The starting design is a 113-residue nanobody (VHH) directed at a bacterial archease domain-containing protein. It has no well-defined position on the target, so none of its initial contacts can be relied on.

Target sequence: MRYRFLEDIAIADVAFEAEGKTLTELFLNAALALTNTMAKDLNSVEQKVVKNIQLEADNAETLLYGFLQELVFYKDAELLLFSRYDIDIREEKGKWRIQANIHGEELNQEKHQLVADVKAVSLHNFKVLKTAEGWRAEVILDV

Starting nanobody: DVQLQASGGGSVQAGGSLRLSCVASQNIEDFPYMGWYRQVPGSQRERVALINLLYISYAGSVEGRFTISRDNAKNSIYLQMNNLKPEDSAVYYCRAGDDDSYWGQGTQVTVSS

This is the structural model for those sequences.
């Protein structure tokens, strides 16, 4: 698991940095960081339901932004948190696509030890960078 | 204040195609997103497709068969529906906005086997 929360960010927001050797690993680690912002105990989130996410975007950065926003959407619309992410990312002719099956359950205050509510993923300072060792993302969450 | 007019529904045999249109009364670039939803009687509306300036999202059941697009000059979004199946039968609604949601009138799509 390759993410860490950043302590230098403004009080009203939560920030994290995520990494991966592949883009798939980066997306996985960013999704886990988003969920761990809200649920103190990631391991408490059981895999009772599945949702399918399909997105397309013009680049990997915008694709990650959209993917994380879909997680916020399912939390708001269906009261779901997720703990397993089966992710397939492809680039074809300049279009980037993700197809993911995400597994989780209805959120529960006591079971999941909910500590924050992510209102949105911020576009401010949202970054996805290719590095010598793979990929890195910097993300700010509005809580 | 915002009016959305959906059209293009109808009856078609399975495997056929339809194209839905939604015309807005104002500049669609003013909306953070627009999208298509569908509803069968007795169920909640389901999001089918969403488009904004950054990305497009599709429901898992329709990806590969449906394509959302926008034409800013005509203040319109479209839903091209190919290889239609009986389970695609529903009333289809367009939606615009983010904080305040605006809905169009529904257009019926009926797919017979």
């Amino acid at each position: 698991m390759r993410y860490r929360f950043l302590e230098d960010i403004a009080i009203a927001d939560v920030a994290f940095e995520a990494e991966g050797k592949t883009l798939t690993e980066l997306f996985l680690n960013a999704a886990l960081a988003l969920t761990n912002t809200m649920a103190k105990d990631l391991n408490s989130v059981e895999q009772k339901v599945v949702k399918n996410i399909q997105l397309e975007a013009d680049n990997a950065e915008t694709l990650l932004y959209g993917f994380l926003q879909e997680l916020v959407f399912y939390k708001d619309a269906e009261l779901l948190l997720f703990s397993r992410y089966d992710i397939d990312i492809r680039e074809e002719k300049g279009k980037w696509r993700i197809q993911a099956n995400i597994h989780g359950e209805e959120l529960n205050q006591e079971k999941h030890q909910l500590v924050a509510d992510v209102k949105a993923v911020s576009l401010h300072n949202f970054k996805v960078l290719k590095t010598a060792e793979g990929w890195r993302a910097e993300v700010i969450l509005d809580v | 204040d915002v009016q959305l007019q959906a059209s293009g529904g109808g009856s078609v045999q399975a495997g056929g195609s339809l194209r839905l249109s939604c015309v807005a009364s104002q500049n669609i670039e003013d909306f953070p997103y627009m999208g298509w939803y569908r509803q069968v009687p007795g169920s909640q509306r389901e999001r089918v497709a969403l488009i904004n300036l950054l990305y497009i999202s599709y429901a898992g059941s329709v990806e590969g068969r449906f394509t959302i697009s926008r034409d800013n000059a005509k203040n319109s979004i479209y839903l091209q529906m190919n290889n239609l199946k009986p389970e695609d039968s529903a009333v289809y609604y367009c939606r615009a906005g983010d904080d305040d949601s605006y809905w169009g009138q529904g257009t019926q799509v009926t797919v017979s086997s």

All structures and outcomes here are computed, with each mutation's effect inferred from a predicted interface and never measured. Residues are numbered sequentially along each chain, without an antibody numbering scheme. Each mutant is built on the running best, initially the starting design, and compared with it.

## Mutant 1: G97E

The binder carrying G97E, in CDR3, is predicted to match the starting design in binding the target. The new glutamate adds a negative charge where there was no side chain, but finds no lasting partner on the target. The mutation is not kept.

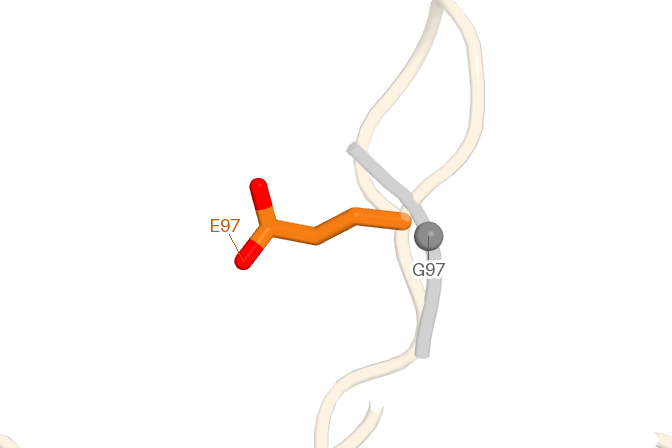
G97E, with no target residue near enough to draw; close-ups show the old side chain in gray, the new one in orange and target residues in blue. Dashes in these pictures mark polar contacts in a single prediction; some don't hold up in repeat predictions, and the text doesn't count them.

## Mutant 2: S57H

With S57H, in CDR2, the binder is predicted to hold the target less firmly. Neither version settles into a reliable pose, so contacts cannot explain the drop, though a bulky polar ring may suit this position poorly. Serine stays.

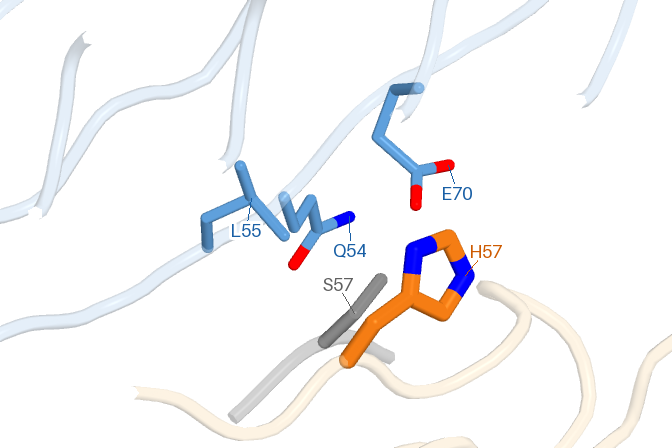
S57H with target residues Q54, L55 and E70.

## Mutant 3: Y58W

The predicted effect of Y58W, also in CDR2, is favorable for binding. The tyrosine version has no settled pose, whereas binder W58 lies against target Q54, L55 and E56, and its backbone hydrogen-bonds to the backbone of Q54.

These target residues belong to a strand, whose exposed backbone offers a partner for CDR2. The broad indole may help the binder settle there, although the hydrogen bond itself needs no particular side chain. This mutant becomes the running best.

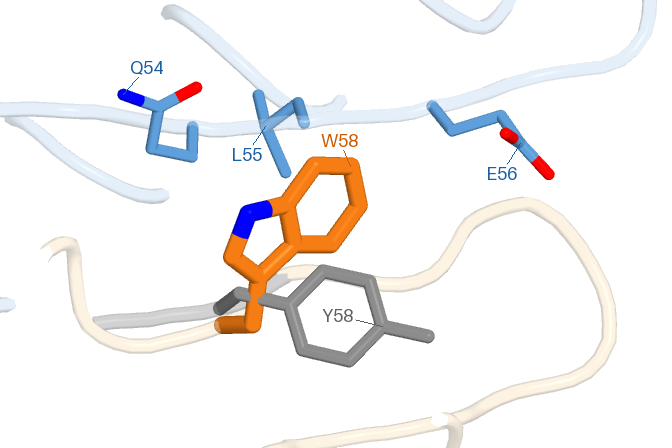
Y58W with target residues Q54, L55 and E56.

## Mutant 4: I56E

Should the binder carry I56E in CDR2, its affinity for the target is expected to fall sharply. Binder I56 rests against target E56 and shares a backbone hydrogen bond with it. With glutamate in its place, the pose is no longer well defined.

Repulsion between neighboring carboxylates is a plausible cause, as is the loss of a branched side chain that favors an extended backbone. Isoleucine is retained.

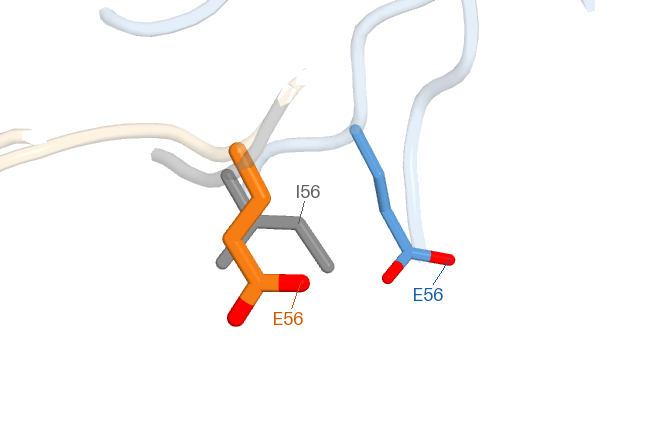
The binder's I56E mutation with target residue E56.

## Mutant 5: S57A

S57A improves predicted affinity over the running best. Binder residue 57 touches target L55 both before and after, and the binder's framework residue E63 now also lies against target Q54.

Removing the hydroxyl leaves a small nonpolar side chain, probably a better neighbor for leucine than either serine or histidine. A57 joins W58 in the running best.

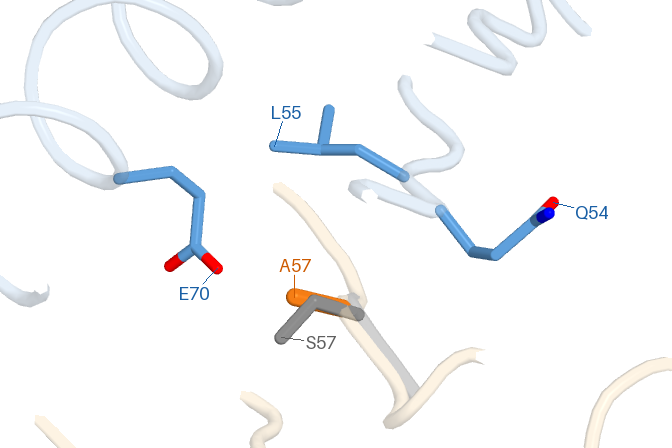
S57A with target residues Q54, L55 and E70.

## Mutant 6: L53P and L54Y

The binder carrying L53P and L54Y, both in CDR2, is predicted to outperform the running best. Position 53 has no persistent target contact as leucine or proline. Binder L54 touches target Y65 and L123, and Y54 keeps both while also reaching T62. Binder Y55 loses its contact with target A57.

The larger ring may cover more of the target helix bearing T62 and Y65, while proline may restrain the CDR2 loop. Their contributions cannot be separated, and both are carried forward.

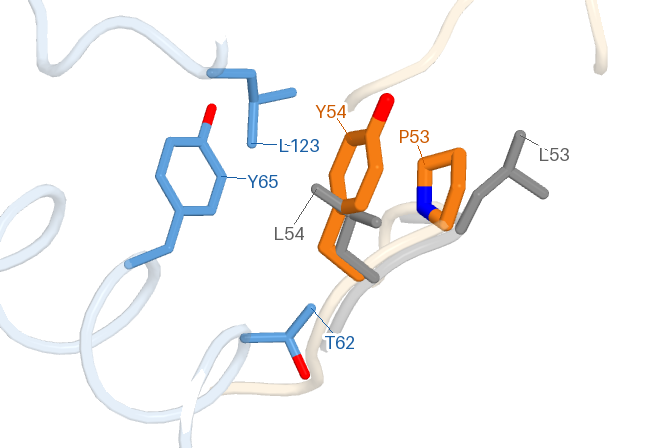
L53P and L54Y with target residues T62, Y65 and L123.

## Mutant 7: Y33F and I56Y

With Y33F in CDR1 and I56Y in CDR2, the binder's modelled hold on the target weakens. Phenylalanine lacks the hydroxyl of binder Y33, and the hydrogen bond to target Y65 disappears. Binder Y56 keeps the backbone bond to target E56, adding another hydrogen bond and side-chain packing there. Binder Y55 regains target A57.

These extra contacts do not yield a better design, and either mutation could be responsible for the decline. Neither is kept.

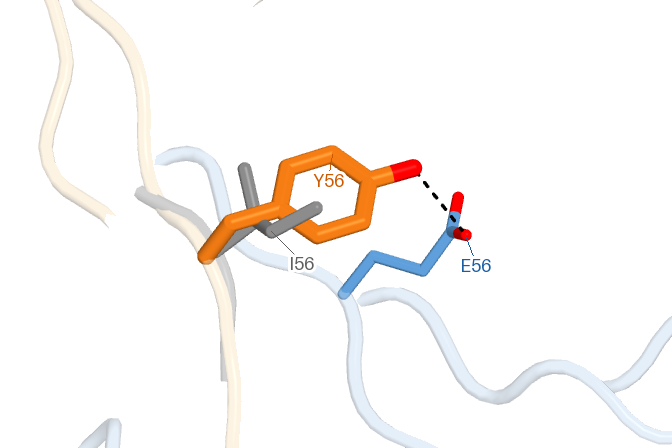
I56Y with target residue E56.

## Mutant 8: Y33F and A57S

Together, Y33F and A57S have a strongly unfavorable predicted effect on binding. Binder residue 33 again loses its hydrogen bond to target Y65. Binder S57 still touches target L55, and binder E63 gains a hydrogen bond to target Q54.

Restoring serine undoes an earlier gain, so a hydroxyl beside the target leucine probably accounts for part of the loss. The share due to Y33F is unknown, and the pair is discarded.

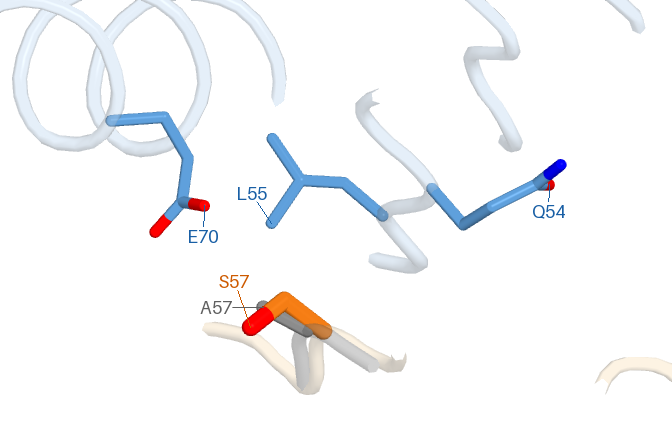
The binder's A57S mutation with target residues Q54, L55 and E70.

## Mutant 9: Y54F and Y55R

Should the binder carry Y54F and Y55R, its computed affinity falls steeply. In the running best, binder Y54 covers target T62, Y65 and L123, while binder Y55 lies against target L55, Y65 and G66. The mutant has no dependable pose.

Glycine leaves room on a helix surface for a flat ring, and a flexible, charged arginine may fill that space poorly. The hydroxyl missing from position 54 could matter too. Both tyrosines stay.

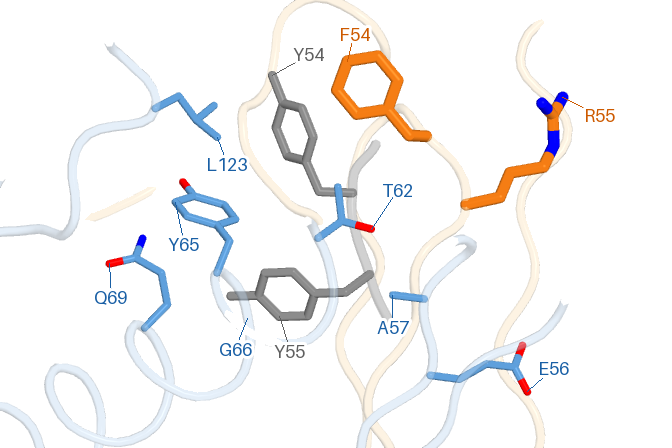
Y54F and Y55R laid onto the earlier design's pose, with target residues including T62, Y65, G66, Q69 and L123.

## Mutant 10: Y55W and I56V

Y55W with I56V leaves predicted affinity far below that of the running best. The pose becomes uncertain, so neither the packing of binder Y55 on target L55, Y65 and G66 nor the backbone bond from binder I56 to target E56 is reliably reproduced.

Both changes look conservative. Tryptophan may nevertheless be too large for the space between strand and helix, and valine offers less surface than isoleucine. With no way to tell these effects apart, both mutations are left behind.

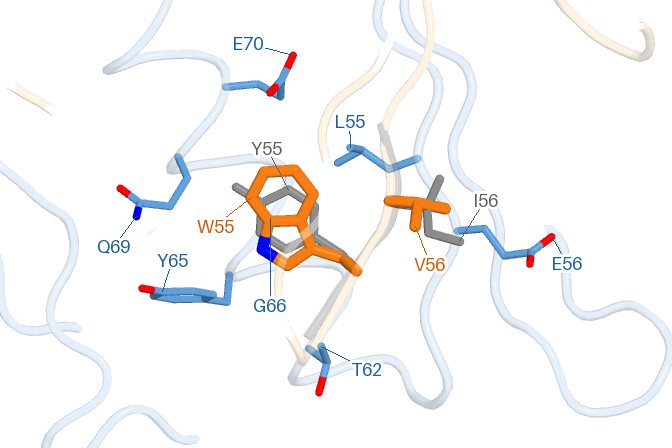
Y55W and I56V with target residues including L55, E56, Y65 and G66.

## Mutant 11: G97E

The binder carrying G97E, now alongside the accepted CDR2 changes, is expected to bind about as well as the running best. Neither glycine nor glutamate makes a sustained target contact, which suggests that this CDR3 position lies outside the interface. Glycine remains.

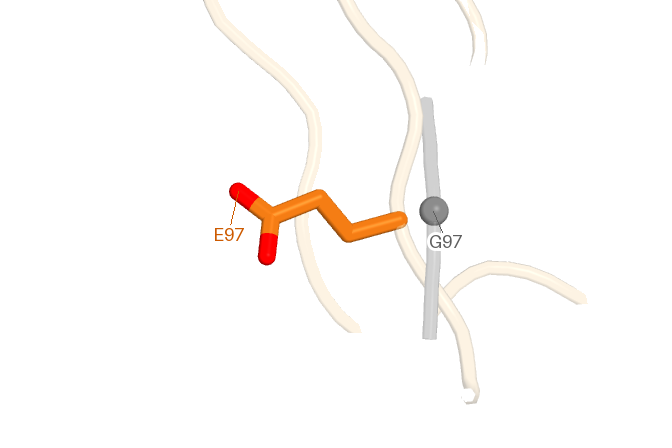
G97E, with no target residue close enough to appear.

## Mutant 12: I56W and W58Y

With I56W and W58Y, the binder is predicted to grip the target less firmly. Both backbone hydrogen bonds survive. Binder W56 adds packing on target E56 and D58, and binder Y55 reaches target Q69, but Y58 lacks the tryptophan's packing on target Q54, L55 and E56.

The return to tyrosine reverses an earlier improvement and may explain the decline, though a large ring at 56 could also be a poor fit. The running best is unchanged.

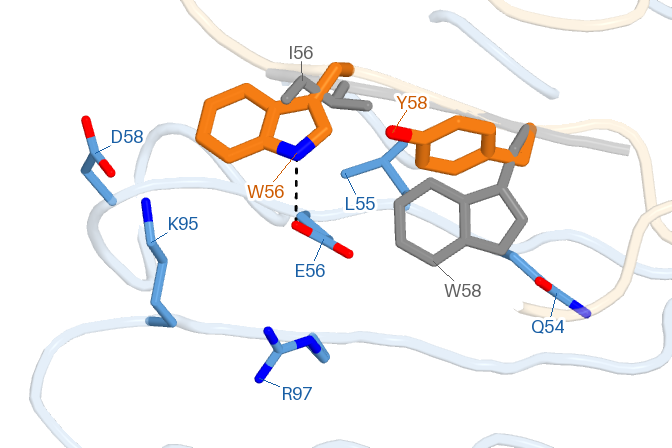
I56W and W58Y with target residues including Q54, L55, E56 and D58.

## Mutant 13: Y33K and W58L

The computed effect of Y33K with W58L is roughly neutral for binding. Binder K33 loses the hydrogen bond to target Y65. Binder L58 gives up the tryptophan's packing along the target strand but keeps the backbone bond to Q54.

Unless the two changes offset each other, this suggests that both lost interactions are dispensable at this stage. The mutant is not adopted.

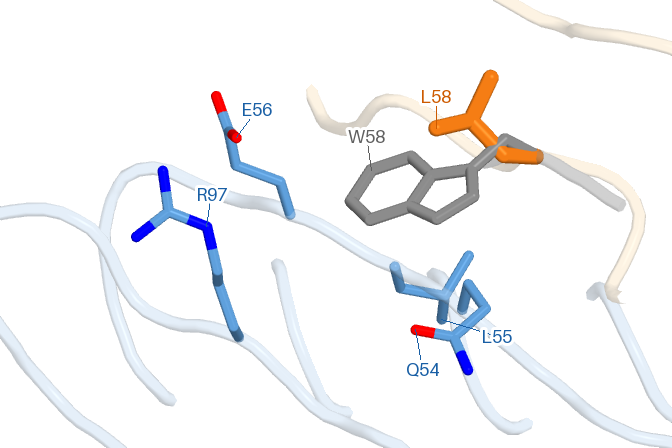
W58L with target residues Q54, L55, E56 and R97.

## Mutant 14: Y54W and Y55R

Should the binder carry Y54W and Y55R, a large fall in affinity is predicted. The two binder tyrosines spread across target L55, T62, Y65, G66 and L123, and without them no clear pose emerges.

Arginine at 55 has now fared badly beside two different aromatic residues at 54. That makes it the likelier cause, though it is never tested alone. Neither mutation is kept.

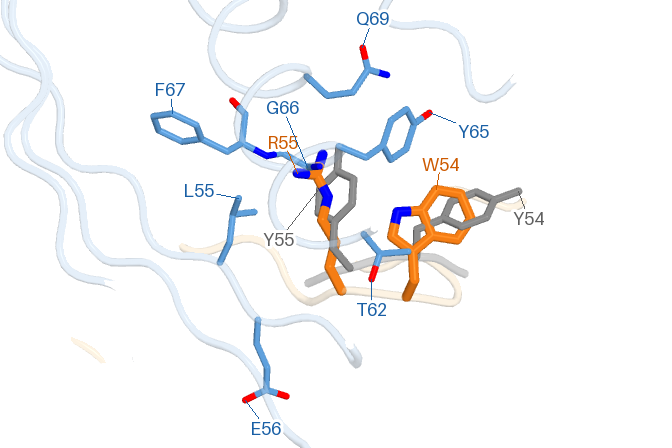
Y54W and Y55R laid onto the earlier design's pose, with target residues including L55, T62, Y65, G66 and Q69.

## Mutant 15: Y55Q and I56D

Y55Q with I56D greatly diminishes predicted affinity relative to the running best. The binder again has no settled position, leaving no trustworthy counterpart to the packing of Y55 or the backbone bond of I56.

Glutamine removes the ring that lies against target L55, Y65 and G66. Aspartate would put a negative charge near target E56, echoing I56E. Either could be damaging, and both are discarded.

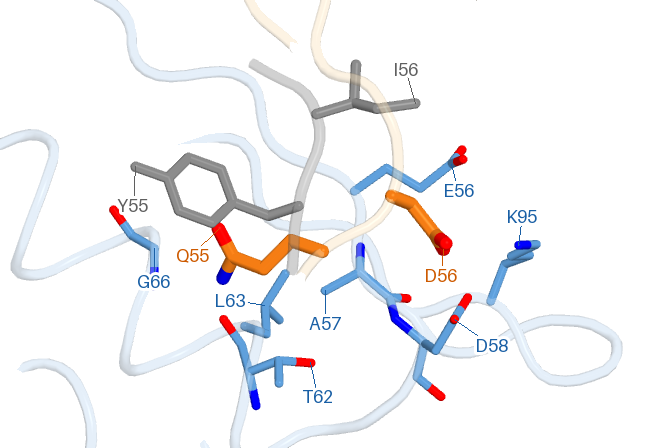
Y55Q and I56D laid onto the earlier design's pose, with target residues including E56, D58, T62 and G66.

## Mutant 16: Y33N and W58V

The binder carrying Y33N and W58V surpasses the running best in predicted binding. Binder N33 makes no steady contact in place of the hydrogen bond to target Y65. Binder V58 keeps the backbone bond to target Q54 without the tryptophan's packing.

These losses do not explain the gain. Valine favors strand geometry and might support the backbone pairing, but the asparagine could also contribute. Both mutations enter the running best.

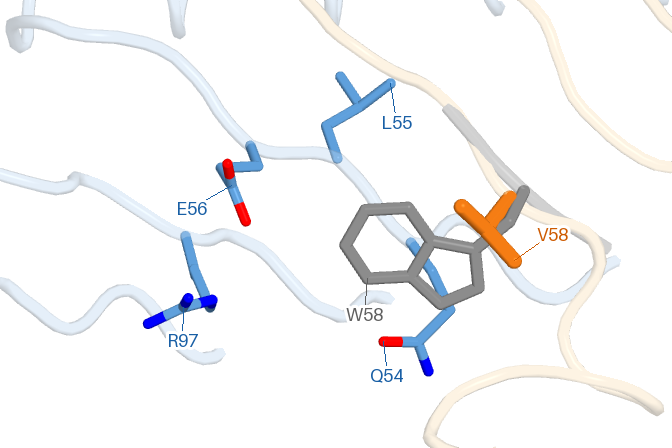
W58V with target residues Q54, L55, E56 and R97.

## Mutant 17: Y54L and Y55I

With Y54L and Y55I, the binder is predicted to hold the target much less firmly. Binder L54 still touches target T62, Y65 and L123. Binder Y55 spans target L55, Y65, G66 and Q69 in the running best, whereas I55 reaches only G66.

The contacts point to position 55, where a nonpolar side chain alone seems unable to replace the ring's reach, although Y54L may add to the loss. The tyrosines are retained.

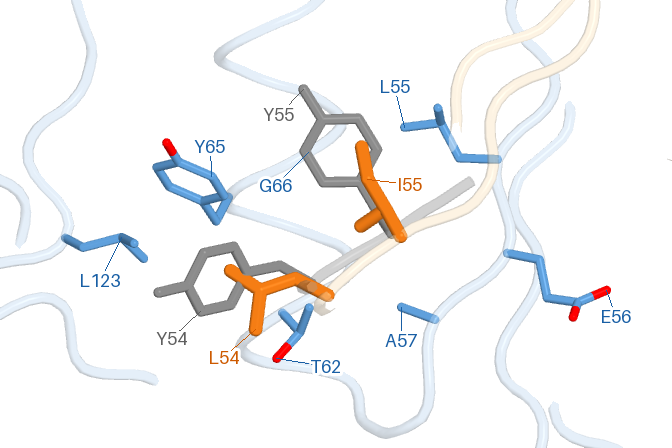
Y54L and Y55I with target residues including L55, T62, Y65, G66 and L123.

## Mutant 18: G97E

On the current running best, G97E is approximately neutral for predicted binding. Binder position 97 still has no persistent contact with the target as either residue, and the mutation is not taken up.

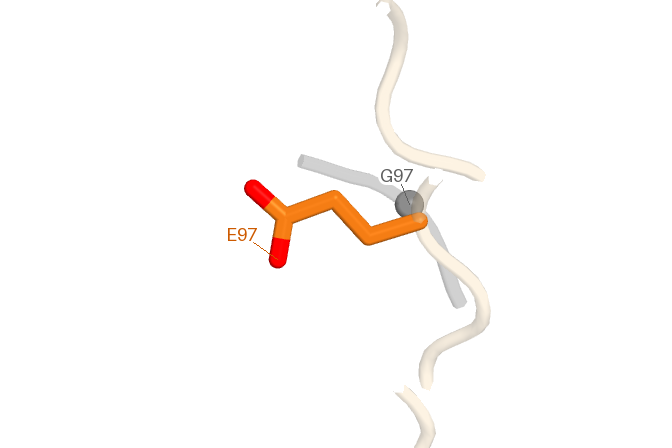
G97E, with no target residue within drawing range.

## The resulting design

The overall best is mutant 16, which differs from the start by Y33N, L53P, L54Y, S57A and Y58V. It has a confidently modelled interface and is predicted to bind far better than the starting design.

Final nanobody: DVQLQASGGGSVQAGGSLRLSCVASQNIEDFPNMGWYRQVPGSQRERVALINPYYIAVAGSVEGRFTISRDNAKNSIYLQMNNLKPEDSAVYYCRAGDDDSYWGQGTQVTVSS

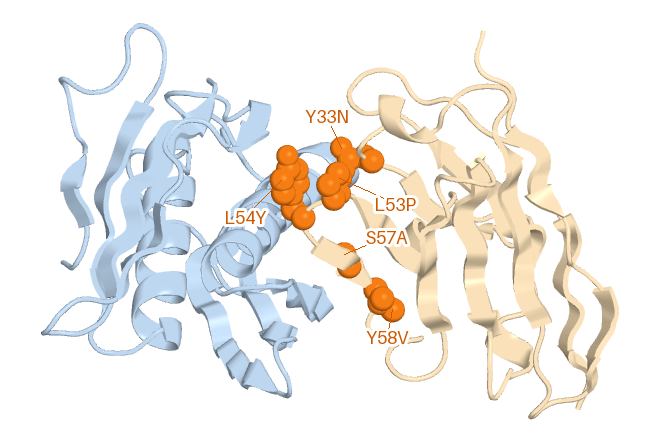
The whole final complex, with the target in pale blue, the binder in pale orange and the side chains that differ from the start as orange spheres.

## What this target wants

The predictions favor a binder that pairs CDR2 with the target strand and lays aromatic rings on the adjacent helix. Binder I56 and V58 make backbone hydrogen bonds to target E56 and Q54, respectively. Binder Y54 covers target T62, Y65 and L123, and binder Y55 spans target L55, Y65, G66 and Q69. The framework adds to this: binder R47 forms a salt bridge with target E70 and rests on F73, and binder E63 touches target Q54. Neither framework residue is tested by mutation.

The favored side chains are tyrosine at 54 and 55, isoleucine at 56 and a small nonpolar alanine at 57. Position 58 is more tolerant, with tryptophan, leucine and valine all appearing in designs that hold or improve predicted binding. The hydrogen bond from position 33 appears dispensable, and G97E makes little difference on any background tried.

The predictions argue against acidic residues at 56, beside target E56, and against serine or histidine at 57. Large rings at 56 add contacts but appear only in mutants with weaker predicted binding. Replacing Y55 looks especially risky, since every mutant that does so fares far worse, though each also carries a second mutation.